A methionine lies on the face of a β-sheet in this carboxypeptidase regulatory-like domain-containing protein from Methanobrevibacter, offering a hydrophobic foothold among polar and acidic side chains. The binder is a nanobody, numbered sequentially along its chain rather than by an antibody scheme. All structures and binding changes described here are computational predictions, not experimental observations.

Target sequence: MVKGSIIPSTPTVTRNISVSVTDGTTGIGSVDVVLEDADENQYTGKTGSAGGCTISNVPEGSYSVMASKTGYTVFTGNITVSEENTTLTITLTAE

Starting nanobody: EVQLVESGGGLVQAGGSLRLSCAASGFSSRRSYNTWYRQAPGKEREWVAAIYPTGDTDYADSVKGRFTISRDNSKNTVYLQMNSLKPEDTAVYYCNVYPFRRGGGYDNYWGQGTQVTVSS

The methionine is the target's M66, which forms a nonpolar patch with V34 and V74. Around it lie the acids D32, E36 and E40, and a loop carrying K69 and T70. The nanobody reaches E36 and E40 with arginines from CDR1, lays Y52 of CDR2 across D32, S68 and K69, and brings Y98 and F100 of CDR3 to the patch. Each candidate is made from the best design so far, the reference, and compared with it.

P53L, in CDR2, ranks better and becomes the reference. The proline touches only the target's V34, whereas leucine reaches both V34 and M66. The nanobody's Y33 also meets M66, although F100 lets go of V34 and R31 of Q42. The longer aliphatic side chain probably covers more of the nonpolar patch.

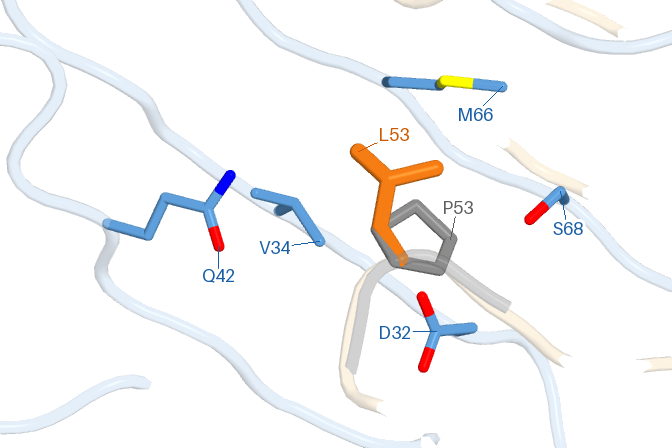
P53L near the target's V34 and M66, with the old side chain in gray, the new one in orange and target residues in blue. Only one of the repeated predictions is pictured each time, with dashes for its possible hydrogen bonds; the text goes by what most predictions agree on, which may be fewer bonds.

The combination of Y33W, F100L and R102L ranks far worse, with no reliable placement on the target. In the reference, Y33 lies against the target's M66, S68 and V74 and hydrogen-bonds to the T70 backbone. F100 covers E36, S64, V65 and M66, and R102 forms a salt bridge with E36. A hydroxyl, a phenyl ring and a charge disappear together, so the blame cannot be divided.

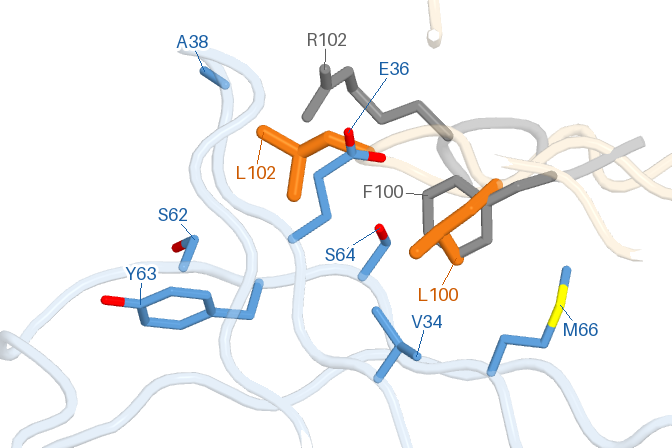
R102L and F100L beside the target's E36, A38, S64 and M66.

With R30K, T54D and R102L, binding is predicted to weaken greatly, and the complex is uncertain. Lysine keeps the charge that R30 offers the target's E40, but leucine cannot replace R102's salt bridge. T54 hydrogen-bonds to the target's D32, so an aspartate there could face repulsion from another carboxylate.

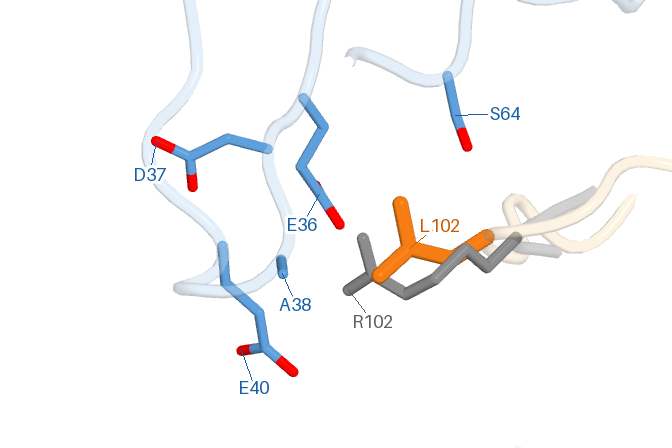
R102L with the target's E36, D37, A38 and E40.

S28T with Y98D has a strongly negative predicted effect and gives no dependable structure. S28, in CDR1, has no lasting contact to lose, while Y98 rests on the target's M66, V74 and T76. Trading that ring for a short, charged group on a largely nonpolar surface is the likelier cause.

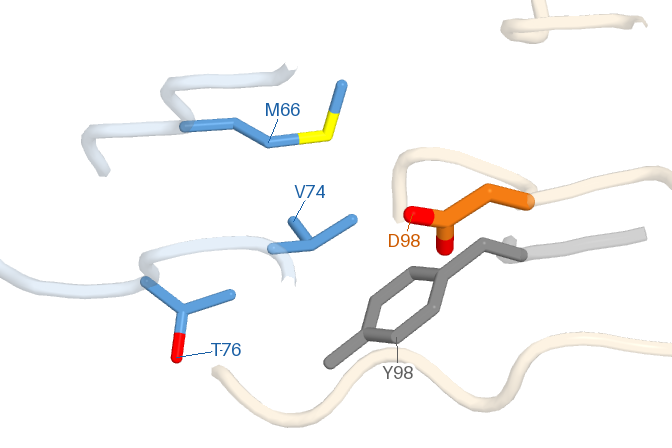
Y98D near the target's M66, V74 and T76.

The candidate carrying F100D and R102Y ranks worse. Aspartate gives up the phenylalanine's contacts and puts a negative charge near the target's E36, just as R102's salt bridge to that residue is removed. The new tyrosine lies along E36, D37, A38 and Y63 and hydrogen-bonds to the S62 backbone, but this apparently does not compensate. The P53L design remains the reference.

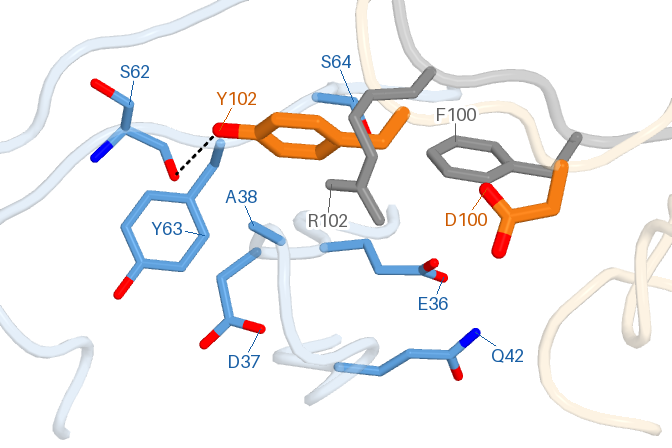
R102Y and F100D among the target's E36, D37, A38, S62, Y63 and S64.

S29F, T54S and T57I together are predicted to strengthen binding, and all three are carried forward. Serine keeps the threonine's hydrogen bond to the target's D32 and its contact with T44, and adds a backbone hydrogen bond to D32. Dropping the methyl may let CDR2 settle closer. Positions 29 and 57 make no steady contact before or after, yet they could shape the loops, so serine cannot take sole credit.

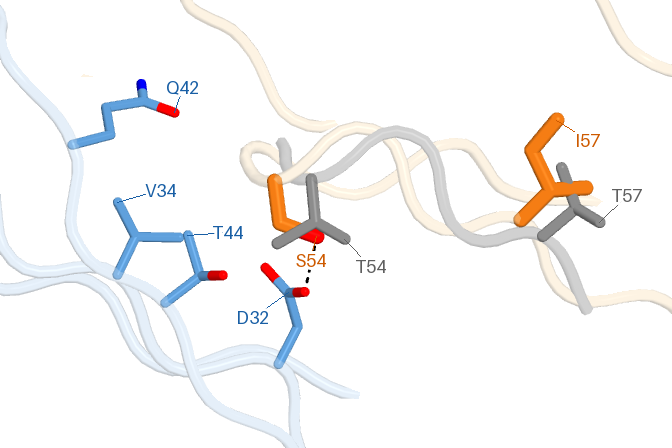
T54S and T57I, with the target's D32, V34 and T44.

A candidate with Y52T, S54K and R102Y is expected to be a much weaker binder, and its position on the target is unresolved. Threonine is probably too short to reproduce Y52's reach across the target's D32, S68 and K69 to the T70 backbone. Lysine might seem a good partner for D32, but it replaces a compact hydrogen-bonding residue, while R102's contacts with D37 and A38 are also at stake.

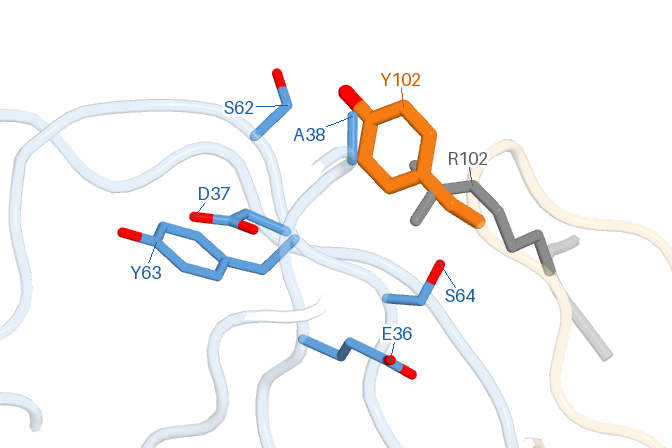
R102Y near the target's E36, D37, A38 and Y63.

Pairing Y52W with F100D ranks far worse, again without a trustworthy complex. Tryptophan stays aromatic but may fit poorly where Y52 lies beside the target's S68 and K69. Aspartate once more removes the ring that covers E36, S64 and M66. Either mutation could be responsible.

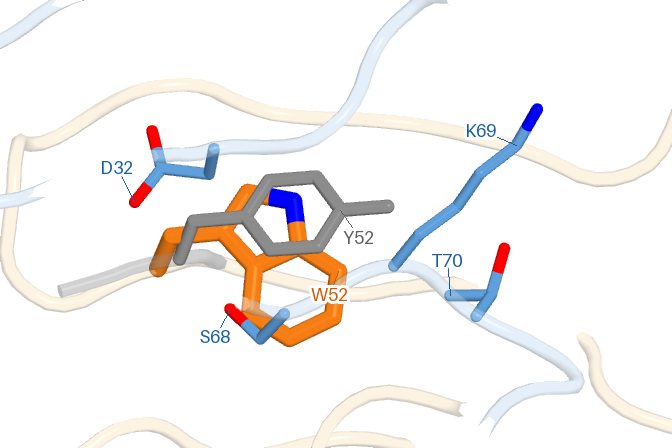
Y52W, laid onto the earlier design's pose, with the target's D32, S68, K69 and T70.

For A50K, R102K and G103A, the predicted effect is strongly negative and no clear binding mode emerges. A50 only grazes the target's T70, and G103 its S64, so larger residues may be crowded there. Lysine preserves the charge at 102 but lacks the guanidinium group, and may not keep arginine's hydrogen bond to the D37 backbone.

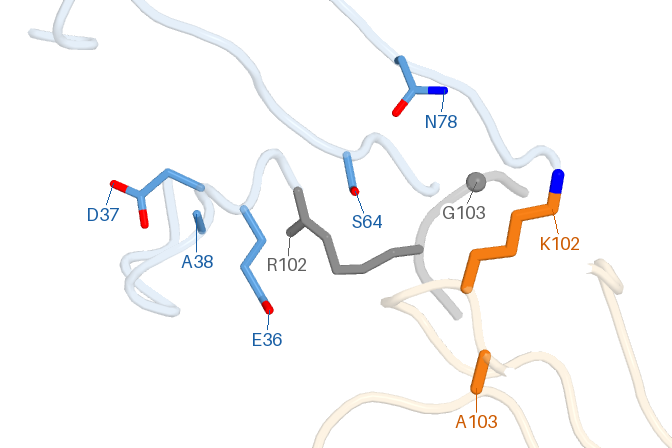
R102K and G103A with the target's E36, D37, A38 and S64.

Y52E on its own ranks far worse. Glutamate makes a salt bridge with the target's K46 and a hydrogen bond to T70, but it abandons the ring's packing against D32, S68 and K69 and brings its charge close to D32. The nanobody's S54 also loses contact with T44. Lost surface coverage and repulsion seem to outweigh the new salt bridge.

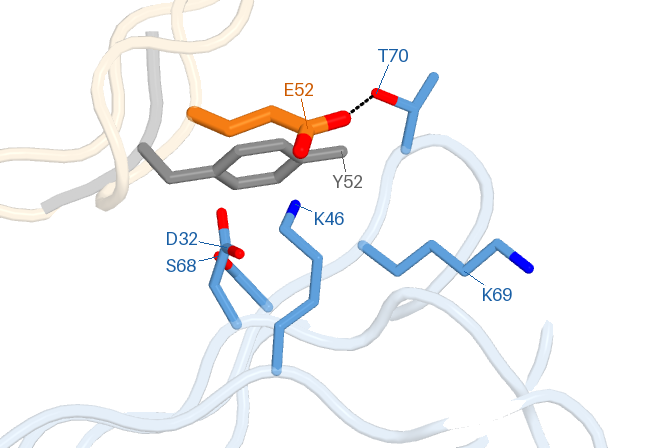
Y52E among the target's D32, K46, S68, K69 and T70.

Combining R31K, Y33G and A50D is predicted to weaken binding sharply, leaving the docking uncertain. R31 pairs with the target's E36 and E40, and lysine at least retains the charge. Glycine removes the whole side chain that meets S68, V74 and the T70 backbone, while aspartate introduces a charge close to T70. These two look more disruptive, though neither is tested alone.

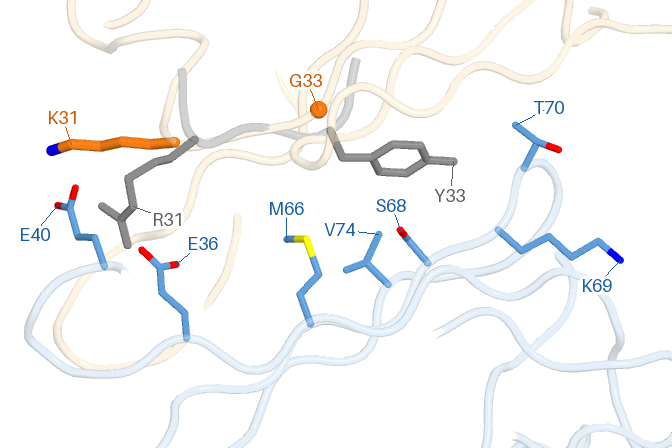
R31K and Y33G, laid onto the earlier design's pose, with the target's E36, E40, S68, T70 and V74.

Y52K with S54Y also ranks far worse and cannot be placed with confidence. A flexible lysine replaces the ring next to the target's K69, and a bulky tyrosine replaces the serine bonded to D32. The pair plausibly disrupts the close fit of CDR2.

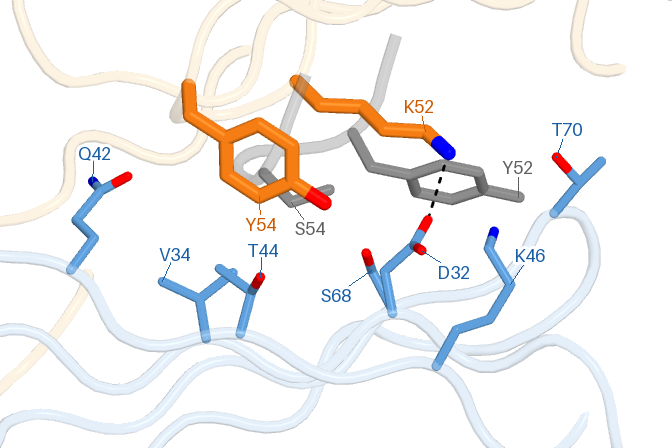
Y52K and S54Y near the target's D32, T44, K46, S68 and T70.

The Y98E and G103Q candidate is expected to be a weaker binder. Glutamate still touches the target's V74 but loses the tyrosine's contact with M66. Glutamine finds no steady partner, and the neighboring R102 loses its hydrogen bond to the target's D37 backbone. As with Y98D, an acid seems ill suited to the nonpolar patch, although losing the flexible glycine may contribute.

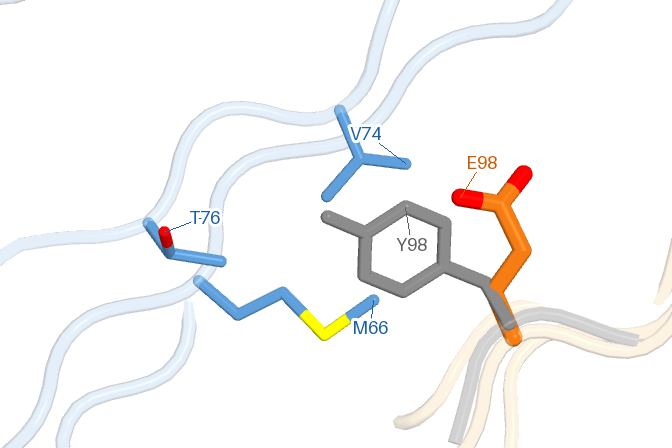
Y98E beside the target's M66, V74 and T76.

S54L, Y98F and R102I have a large negative predicted effect, with no settled arrangement of the two proteins. Leucine cannot make serine's side-chain hydrogen bond to the target's D32, nor isoleucine the arginine's bond to the D37 backbone. Phenylalanine keeps a ring for M66 and V74, so this result says little about whether Y98's hydroxyl matters.

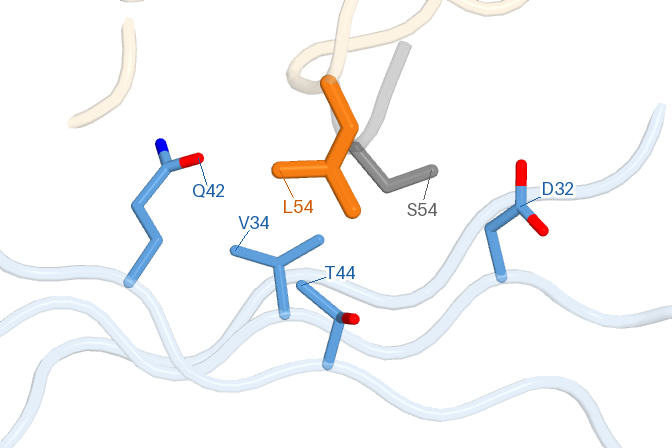
S54L with the target's D32, V34, Q42 and T44.

Y52F alone ranks about the same, so the reference keeps its tyrosine. Phenylalanine loses the hydrogen bond to the target's T70 backbone but still lies against D32, S68 and K69, and now T70 as well. Set beside Y52E, this suggests that the ring matters much more than the hydroxyl.

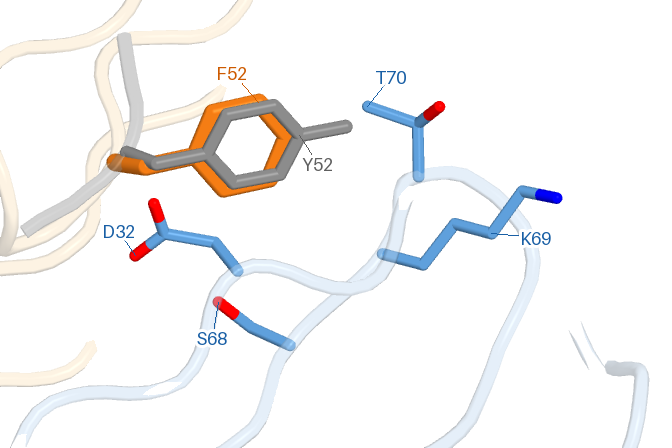
Y52F against the target's D32, S68, K69 and T70.

With Y52N and S54M, the nanobody is expected to be a far weaker binder. Asparagine hydrogen-bonds to the target's D32 but no longer reaches S68, K69 or T70. Methionine touches D32 and T44 without the serine's hydrogen bonds. Swapping which position supplies bulk and which supplies polarity does not appear to preserve the fit.

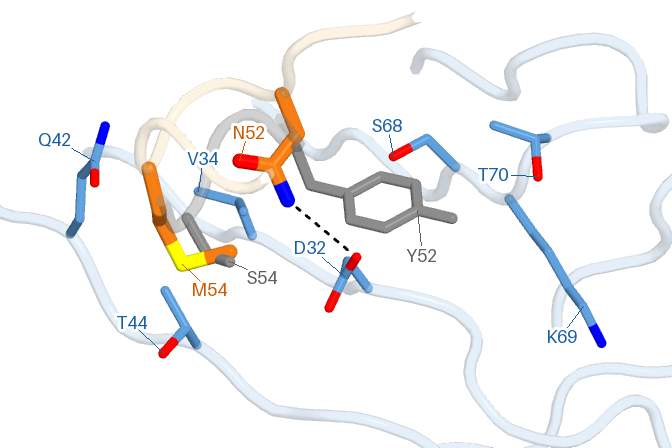
S54M and Y52N near the target's D32, T44, S68, K69 and T70.

Y98H with P99T ranks better, and this candidate becomes the reference. Histidine keeps a flat ring against the target's M66 and V74, and threonine, like the proline, only brushes M66, so the local contacts do not explain the gain. Elsewhere R31 regains the target's Q42, framework Y37 settles against E95, and Y52 adds a hydrogen bond to T70, while L53 loses M66 and S54 loses T44 and its backbone bond to D32. Replacing the proline may let CDR3 adjust, but the two mutations cannot be separated.

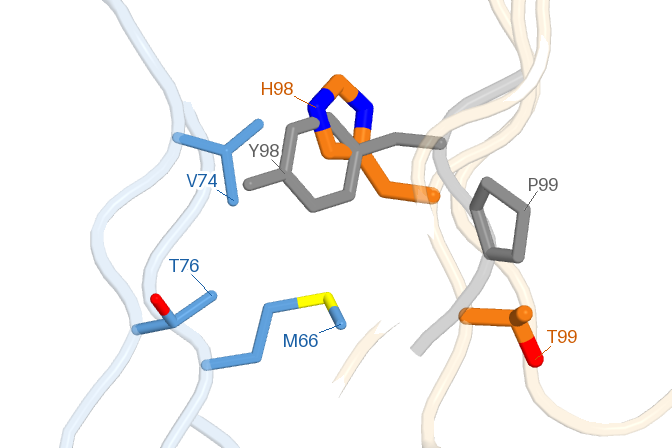
Y98H and P99T with the target's M66, V74 and T76.

R31K by itself leaves predicted binding essentially unchanged and is not kept. Lysine maintains the salt bridge to the target's E36 but drops the arginine's contacts with E40 and Q42. The nanobody shifts, so that L53 recovers M66 and S54 its earlier contacts, while Y37 parts from E95. Either positive side chain seems to serve here.

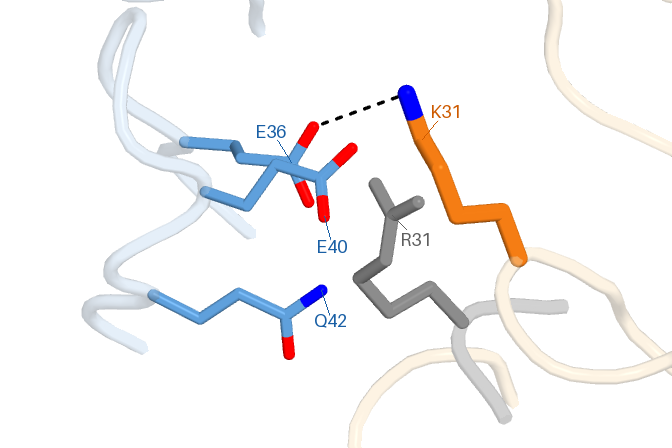
R31K near the target's E36, E40 and Q42.

The predicted effect of G105L is neutral, and the reference stands. This CDR3 glycine just skims the target's S64, and leucine makes no lasting contact, so the added bulk seems to go unused. The nanobody's R30 loses its salt bridge to E40 and R31 its contact with Q42, without evident cost.

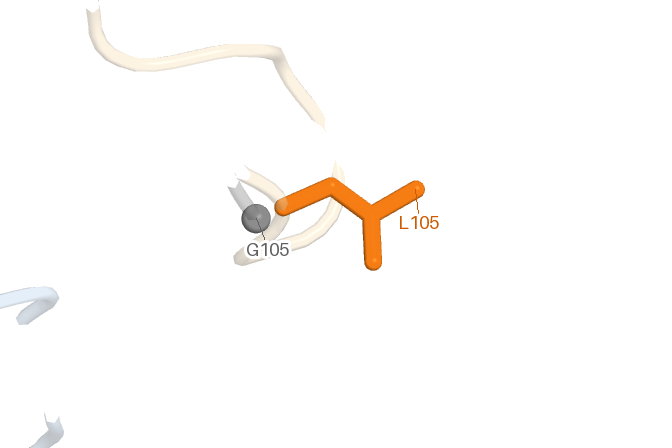
G105L, with no target residue close enough to be drawn.

The best design overall carries S29F, P53L, T54S, T57I, Y98H and P99T. It ranks far better than the starting nanobody, and its interface is predicted with confidence.

Final nanobody: EVQLVESGGGLVQAGGSLRLSCAASGFSFRRSYNTWYRQAPGKEREWVAAIYLSGDIDYADSVKGRFTISRDNSKNTVYLQMNSLKPEDTAVYYCNVHTFRRGGGYDNYWGQGTQVTVSS

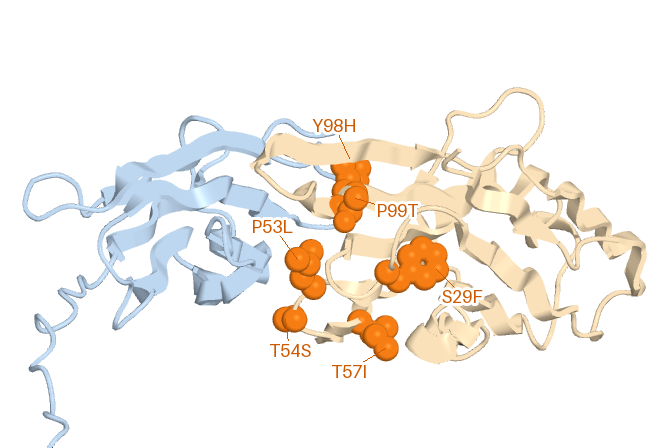
The whole final complex, with the target in pale blue, the nanobody in pale orange and side chains that differ from the start as orange spheres.

For this target, the predictions favor covering V34, M66 and V74 with nonpolar or flat side chains. On the nanobody that means leucine at 53, the only gain isolated by a single mutation, together with phenylalanine at 100 and a ring at 98, where the best design pairs histidine with T99. Position 52 calls for tyrosine or phenylalanine across the target's D32, S68 and K69, with a small hydroxyl residue at 54 to hydrogen-bond to D32. Y33, W47 and D58 complete the contacts around the target's T70, while D56 pairs with K46, Y37 meets E95, and Y106 bonds to the backbone of V65 and G77.

The target's acidic E36 and E40 are matched by positive residues at nanobody positions 30, 31 and 102. Lysine can stand in at 31, whereas every candidate replacing R102 ranks lower, though always with other mutations present. The predictions argue against acids at 52, 98 and 100, and against large or charged residues at 54, with only Y52E tested alone. In these models, a new salt bridge or hydrogen bond does not make up for removing a well-seated ring.